The starting design is a 78-residue helical minibinder aimed at a FlgN family protein from Campylobacterota. How it sits is uncertain, because the prediction cannot place it reliably on the target.

Target sequence: MLAHYLRNAIQDIDNLIEQTHKDIADIKVAKHSEVFERAKIKEELIHSFENKKSLLDNELMKMLRESGKKSLEELLNKEQQELLALMKQRLFELKVCNKQYAKYVVTISQFYNVLLDSIFPRDLEGYKVANHKPASLLTVEA

Starting binder: SNSIFDELDLEAIMFLSHFQLQIDLLYLKDKLKEMSPEEIKKVQEELEKEVEKHKERFKRLFPGKGDEDFEKFLKSLA

In silico complex, binder last:
């Protein structure tokens, strides 16, 4: 049961890595619409991984409660420990390729900062005295 | 937390969600010059909905984290 969830979670992560490499390749040749359409596939993979994470967390909590053990090392067999380590390595690989992807979309970051400032103003938490939303490409007077 | 995932491992998933949002913004940037004020307002409303979707995903992935934690995380990616 647990090893099955771990293998399936790893498969979701590997698929996400593959799709991100395709995004990088398409960005390099200005195929932006294909990156946009691929986002639907990546969203499904993220949702699939979230479901498996929930199942893994629930199963591990049940096993810890039933066994009375305090650590995963005491609870998991060697195969399960190796699969967990592999999953963490693949999440790190995903993080690395996401950072490579970010290098190609750096100009988007300026628009993203303006959008975030209009949604989450930096200088006030829950109180605004003299602030208006800054002029931005997405802000329109109502 | 009792999760087998620490915050670092789940950050990779949230980075992916962040870049998906950035791609949507890139596509929108090219279209902004052609849009009326009404169309821009509608797009802004849709982007706010996407931010709420990502906030709900963040809360599912990081039990015990709240709205302020999500805001800090999202701005750290920008």

All structures and outcomes here are computed from models of the binding interface rather than measured. Each design adds mutations to the current lead, the best binder so far, and is compared with it.

We begin with F15Q and L25Y in the binder's first helix, where neither original residue has contacts we can trust. The design is predicted to bind better and becomes the current lead. The binder now has a defined position, with Q15 grazing target K95 and N98, and Y25 grazing target F111. Glutamine may suit that polar pair better than phenylalanine does, but such light contacts explain little, and neither mutation can take the credit alone.

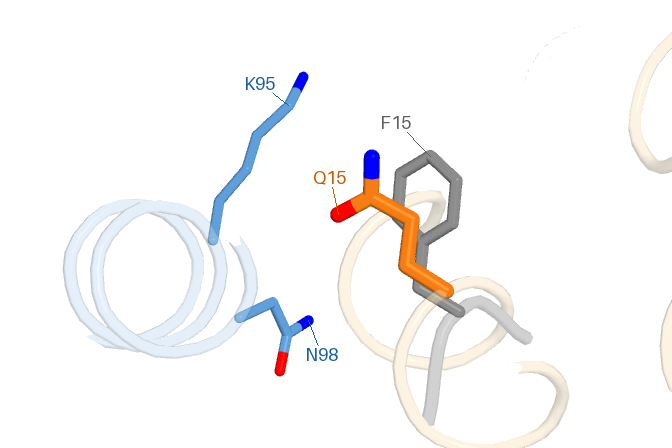
F15Q beside target K95 and N98, with the old side chain in gray, the new one in orange and target residues in blue. Dashes in these pictures mark polar contacts in a single prediction; a bond that most other predictions lack is treated as absent in the text.

Next come L16N and R57K. Binder L16 nestles among the target's L16, K42, I46, L94 and N98, while R57, on the binder's second helix, lies against target I46 and forms salt bridges with target E43 and E50. Predicted binding is sharply reduced, and the binder loses its reliable placement. Putting an amide in a largely greasy pocket could be responsible, as could giving up arginine's broad charged group.

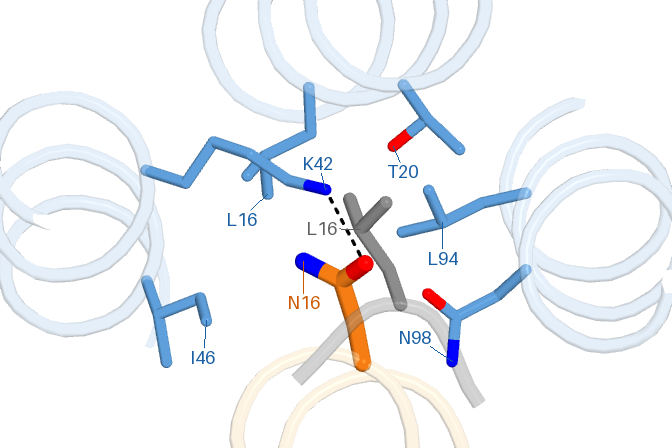
L16N among target L16, K42, I46, L94 and N98.

L16S changes the same pocket leucine, paired with K75I in the third helix, where the lysine only brushes target R122. The ranking hardly moves, so the lead stays. Binder S16 hydrogen bonds to target N98, and I75 has no lasting contact. The new bond may offset the lost packing, which suggests that polarity alone does not rule a residue out of this pocket.

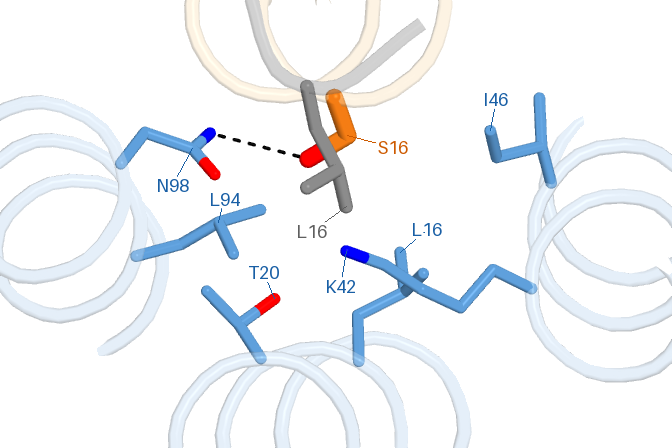
L16S with target L16, K42, I46, L94 and N98.

F19L and K33P both fall in the first helix. Binder F19 rests on target N98, Y101 and A102, whereas K33 has no regular partner. This design is superior by the score, and both mutations carry forward. Binder L19 keeps those contacts and adds target V105, while P33 stays off the target. The pose shifts, bringing binder A12 onto target L91 and binder I23 onto target Y101. Leucine may fit this patch more snugly, though proline could also contribute by reshaping the helix end.

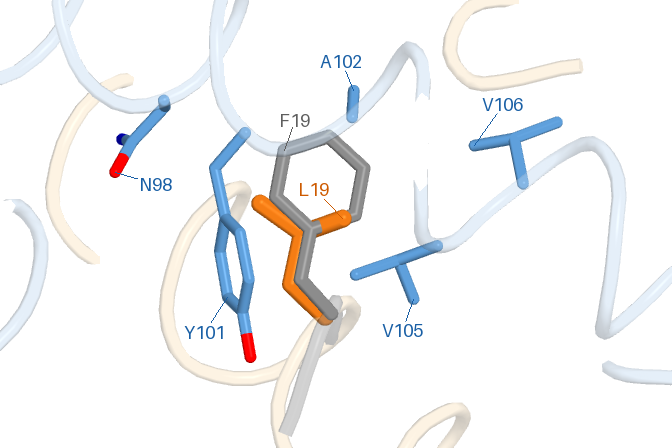
F19L against target N98, Y101, A102 and V105.

L19P then replaces that leucine on the patch around target Y101. The design ranks far lower, with no dependable binding position. Proline lacks the backbone hydrogen bond donor that a helix needs, so here in mid-helix it probably distorts the binding face as well as removing leucine's packing.

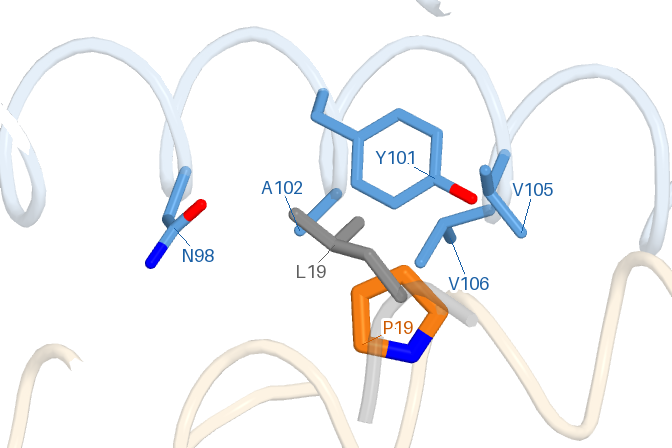
L19P beside target N98, Y101, A102 and V105.

L74A trims a third-helix leucine that makes no consistent contact with the target. Predicted binding is greatly improved, and this becomes the current lead. Binder A74 now meets target F120. In the adjusted pose, binder H18, Q22 and Y25 reach target F120, L116 and V114, respectively, although binder I23 leaves target Y101. The smaller side chain plausibly makes room for this hydrophobic stretch of the target to settle against the binder.

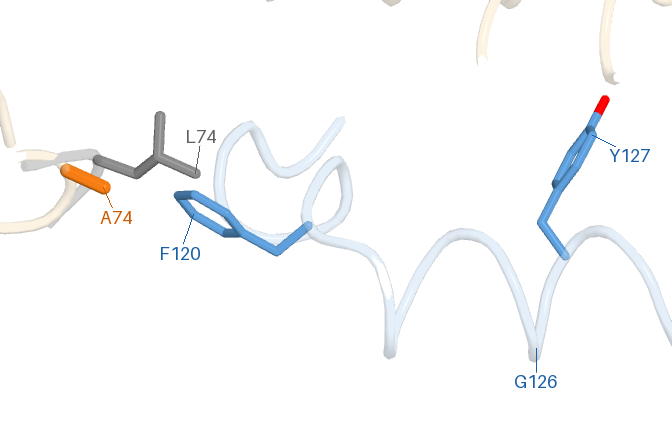
L74A near target F120, G126 and Y127.

L21I alters a leucine touching target I119, and E48L removes a second-helix glutamate that forms a salt bridge with target K128. The pair is predicted to bind worse. Neither new residue holds on to the target, and the contacts just gained by binder H18, Q22 and Y25 disappear. Leucine cannot replace the charge pairing, and isoleucine's branch near the backbone may fit the helix less well.

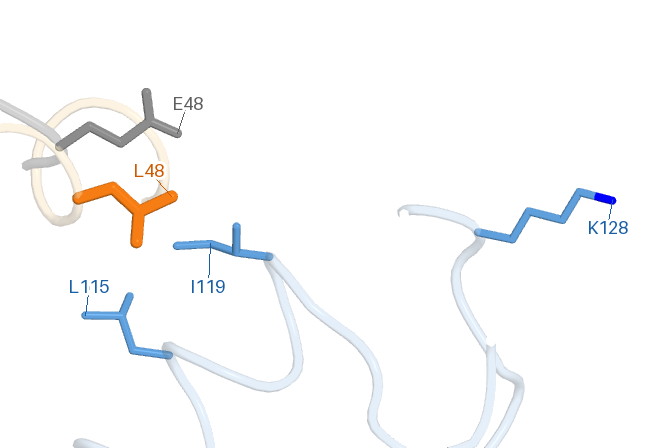
E48L with target L115, I119 and K128.

N2P changes a residue in the binder's opening loop that skims target L60, while K29A shortens a first-helix lysine lying against target V114 and Y127. Predicted binding is essentially unchanged, and neither is kept. Binder P2 packs against target M61 and L64, and A29 lightly touches target Y112 and L116. Other gains, including a salt bridge from binder D6 to target K88, seem to balance lost packing on target L116, I119 and F120.

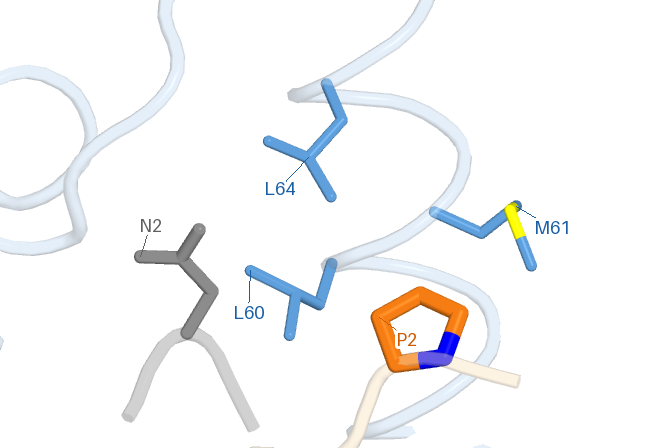
N2P near target L60, M61 and L64, with the old binder overlaid on the new pose.

Another design combines L26M and R60K. Binder L26 sits against target I108, S109, V114 and L116, and binder R60 forms a salt bridge with target E50. The result is inferior by the score. Methionine retains only target I108, and lysine loses the bridge despite keeping the charge. Shape and reach may matter at these sites beyond general chemical class.

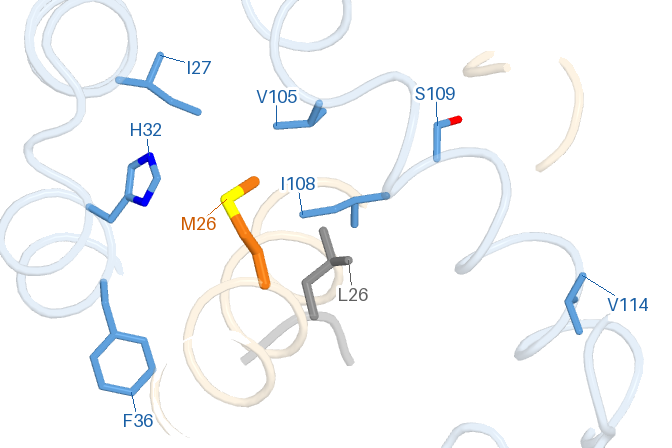
L26M among target F36, V105, I108, S109 and V114.

N2S, L19P and A74I arrive together, replacing the asparagine near target L60, the leucine on the target's Y101 patch and the alanine against target F120. This design ranks much lower. Binder S2 and P19 have no stable contacts, I74 meets target L116 instead, and the opening loop rearranges its grip. Proline is the likeliest culprit, given its effect alone, though renewed bulk at position 74 may add to the cost.

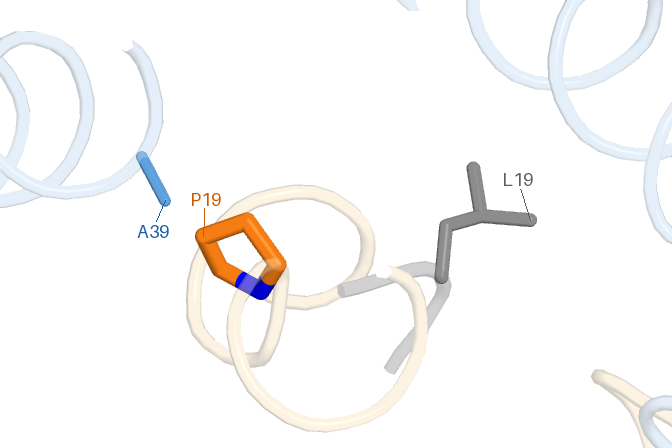
L19P and target A39, with the old binder overlaid on the new pose.

L26F, Y27W and L32V all lie late in the first helix. Binder L26 occupies the patch around target I108, Y27 leans on target F36, and L32 touches target Y127. Predicted binding is greatly reduced. Binder F26 contacts target V105, S109 and L116, W27 contacts target H32 and F36, and V32 loses touch. The larger rings may push the helix out of position, since binder L21 and Q22 also lose packing, but the three effects cannot be separated.

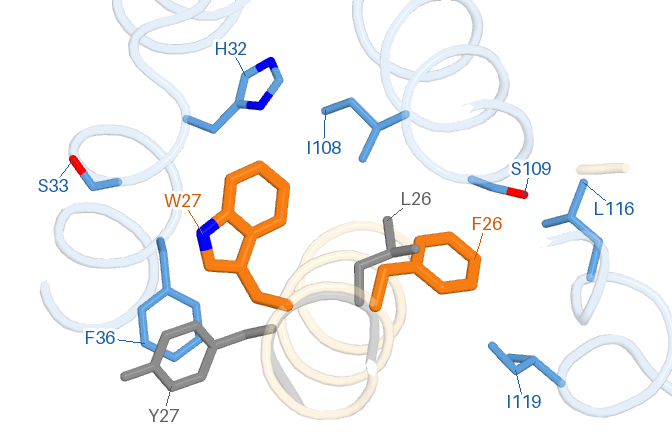
L26F and Y27W with target H32, F36, I108, S109 and L116.

K29A now appears alone, removing the lysine that lies on target V114 and Y127. The design ranks about level with the lead, which stays. Binder A29 finds target Y112 and binder Q20 hydrogen bonds to target Y101, while binder L19, L21 and Q22 give up some packing. The lysine looks dispensable, perhaps because the binder can exchange one set of contacts for another.

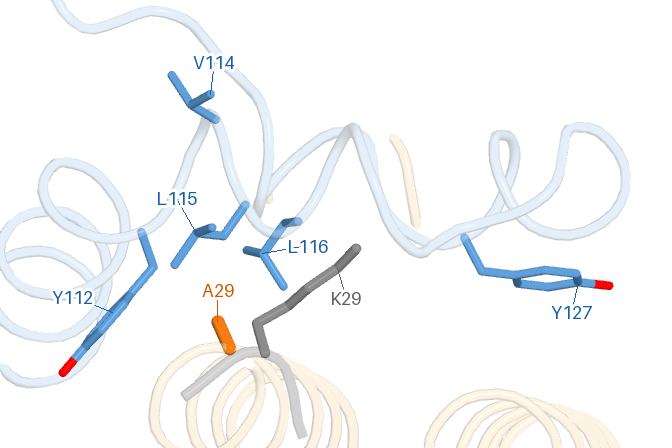
K29A beside target Y112, V114, L116 and Y127.

H18R swaps the first-helix histidine that rests against target F120. It is predicted to bind far worse, and the binder can no longer be placed with confidence. A long, positively charged side chain may be hard to accommodate where a compact ring met an aromatic partner.

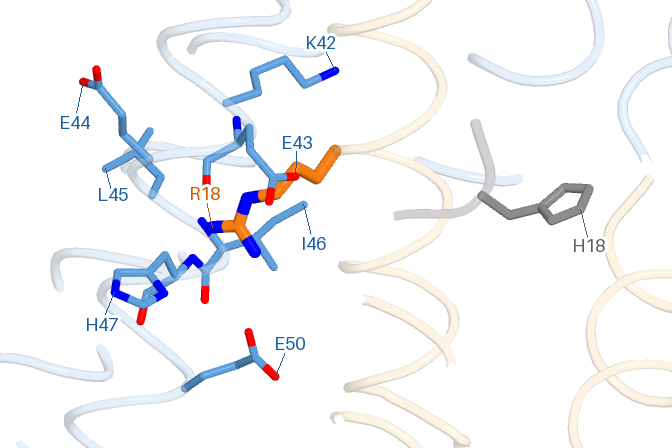
H18R overlaid on the earlier design's pose, with target K42, E43, I46 and E50.

I4G and L19Y affect separate patches. Binder I4 tucks against target L56, L60 and L84 and makes a backbone hydrogen bond to target K88, while binder L19 covers target N98, Y101, A102 and V105. There is little difference by the score, and the lead holds. Glycine merely grazes target L72 and L84, and tyrosine keeps the leucine's partners except V105. New contacts, including a salt bridge from binder E7 to target K88, may compensate.

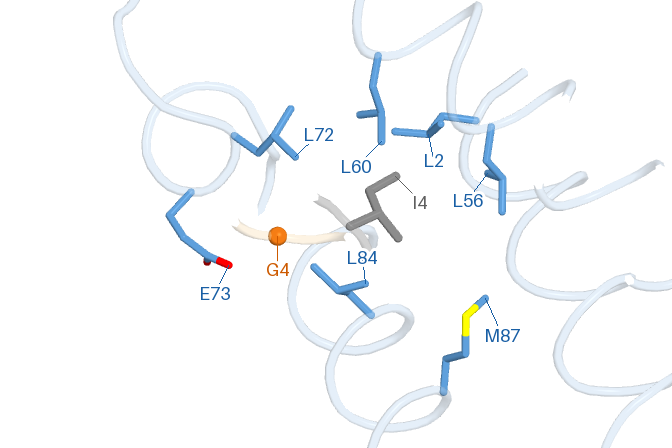
I4G among target L56, L60, L72 and L84.

D9S replaces an aspartate early in the first helix that forms a salt bridge with target K88 and touches target L91. Predicted binding stays about the same, and the mutation is not kept. Serine still touches target L91, while binder L10 gains target F49 and binder Q20 bonds to target Y101. The bridge apparently adds little, or these gains cover its loss.

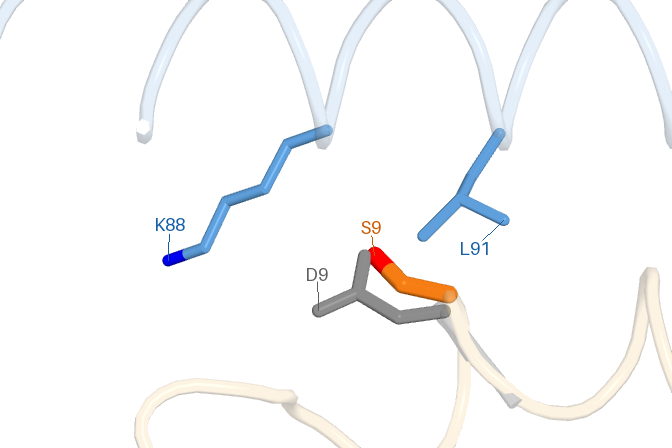
D9S next to target K88 and L91.

R57E reverses the charge facing target E43 and E50, and F70Y adds a hydroxyl to a third-helix ring on target F120. The design is far inferior by the score. Binder Y70 keeps its partner, but E57 now sits close to the equally negative target E50. Repulsion in place of salt bridges is the likely cause, though it is not tested alone.

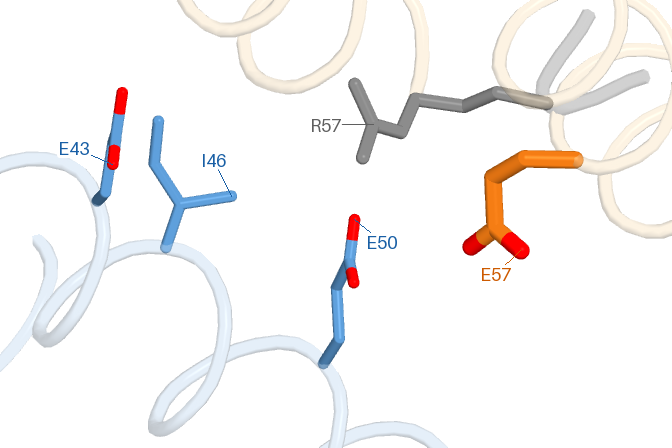
R57E facing target E43, I46 and E50.

L16F enlarges the binder leucine that, in the current lead, fits among target L16, K42, I46, N98 and Y101. Predicted binding falls steeply. The pose shifts, and the phenylalanine finds no steady hold on the target. The pocket is probably too tight for a rigid ring, however hydrophobic.

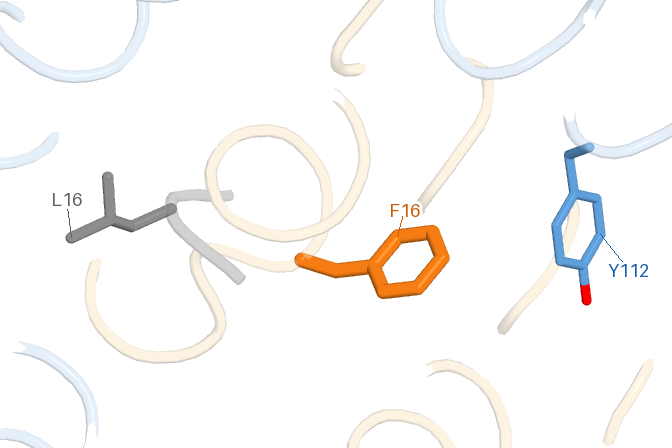
L16F and target Y112, with the old binder overlaid on the new pose.

L8E, L28A and K29A span the first helix. Binder L8 makes a backbone hydrogen bond to target K95, L28 has no regular target partner, and K29 lies on target V114 and Y127. The design ranks higher and becomes the current lead. Binder E8 only brushes target K95, A28 stays off the interface, and A29 meets target L116. Binder Q20 gains a hydrogen bond to target Y101 and binder L26 reaches target F36, while binder H18 leaves target F120. Since K29A alone made little difference, the gain presumably needs at least one of the other mutations. Glutamate may suit the nearby positive charge, but the contacts do not settle this.

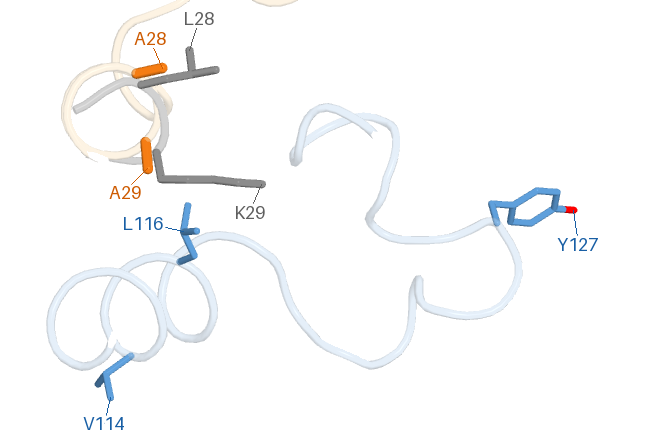
K29A and L28A with target V114, L116 and Y127.

That design is the best overall and is predicted to bind far better than the start, with a confidently modelled interface. It carries L8E, F15Q, F19L, L25Y, L28A, K29A, K33P and L74A.

Final binder: SNSIFDEEDLEAIMQLSHLQLQIDYLYAADKLPEMSPEEIKKVQEELEKEVEKHKERFKRLFPGKGDEDFEKFAKSLA

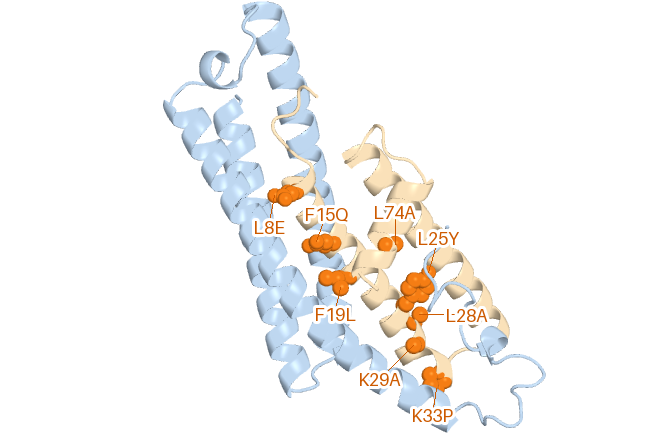
The final complex, with the target in pale blue, the binder in pale orange and side chains that differ from the start as orange spheres.

For this target, the predictions favor a long helix with moderately sized hydrophobic side chains on its binding face. Binder L16 fills the pocket by target I46 and N98, L19 covers target Y101 through V105, and I23 and L26 meet the surface around target F36. Nearer the binder's N-terminus, F5, A12 and I13 gather around target L91. Alanine is favored over leucine at binder position 74, while positions 4, 9 and 29 appear more forgiving.

Around that core, the favored polar contacts are binder arginines at 57 and 60 facing the target's acidic E43 and E50 patch, binder E11 paired with target K95, and binder Q20 hydrogen bonding to target K42 and Y101. The predictions argue against proline at binder position 19, phenylalanine at 16 and arginine at 18. Less certainly, because the mutations came in combinations, they also disfavor asparagine at 16, replacing either interface arginine, and larger rings at 26 and 27.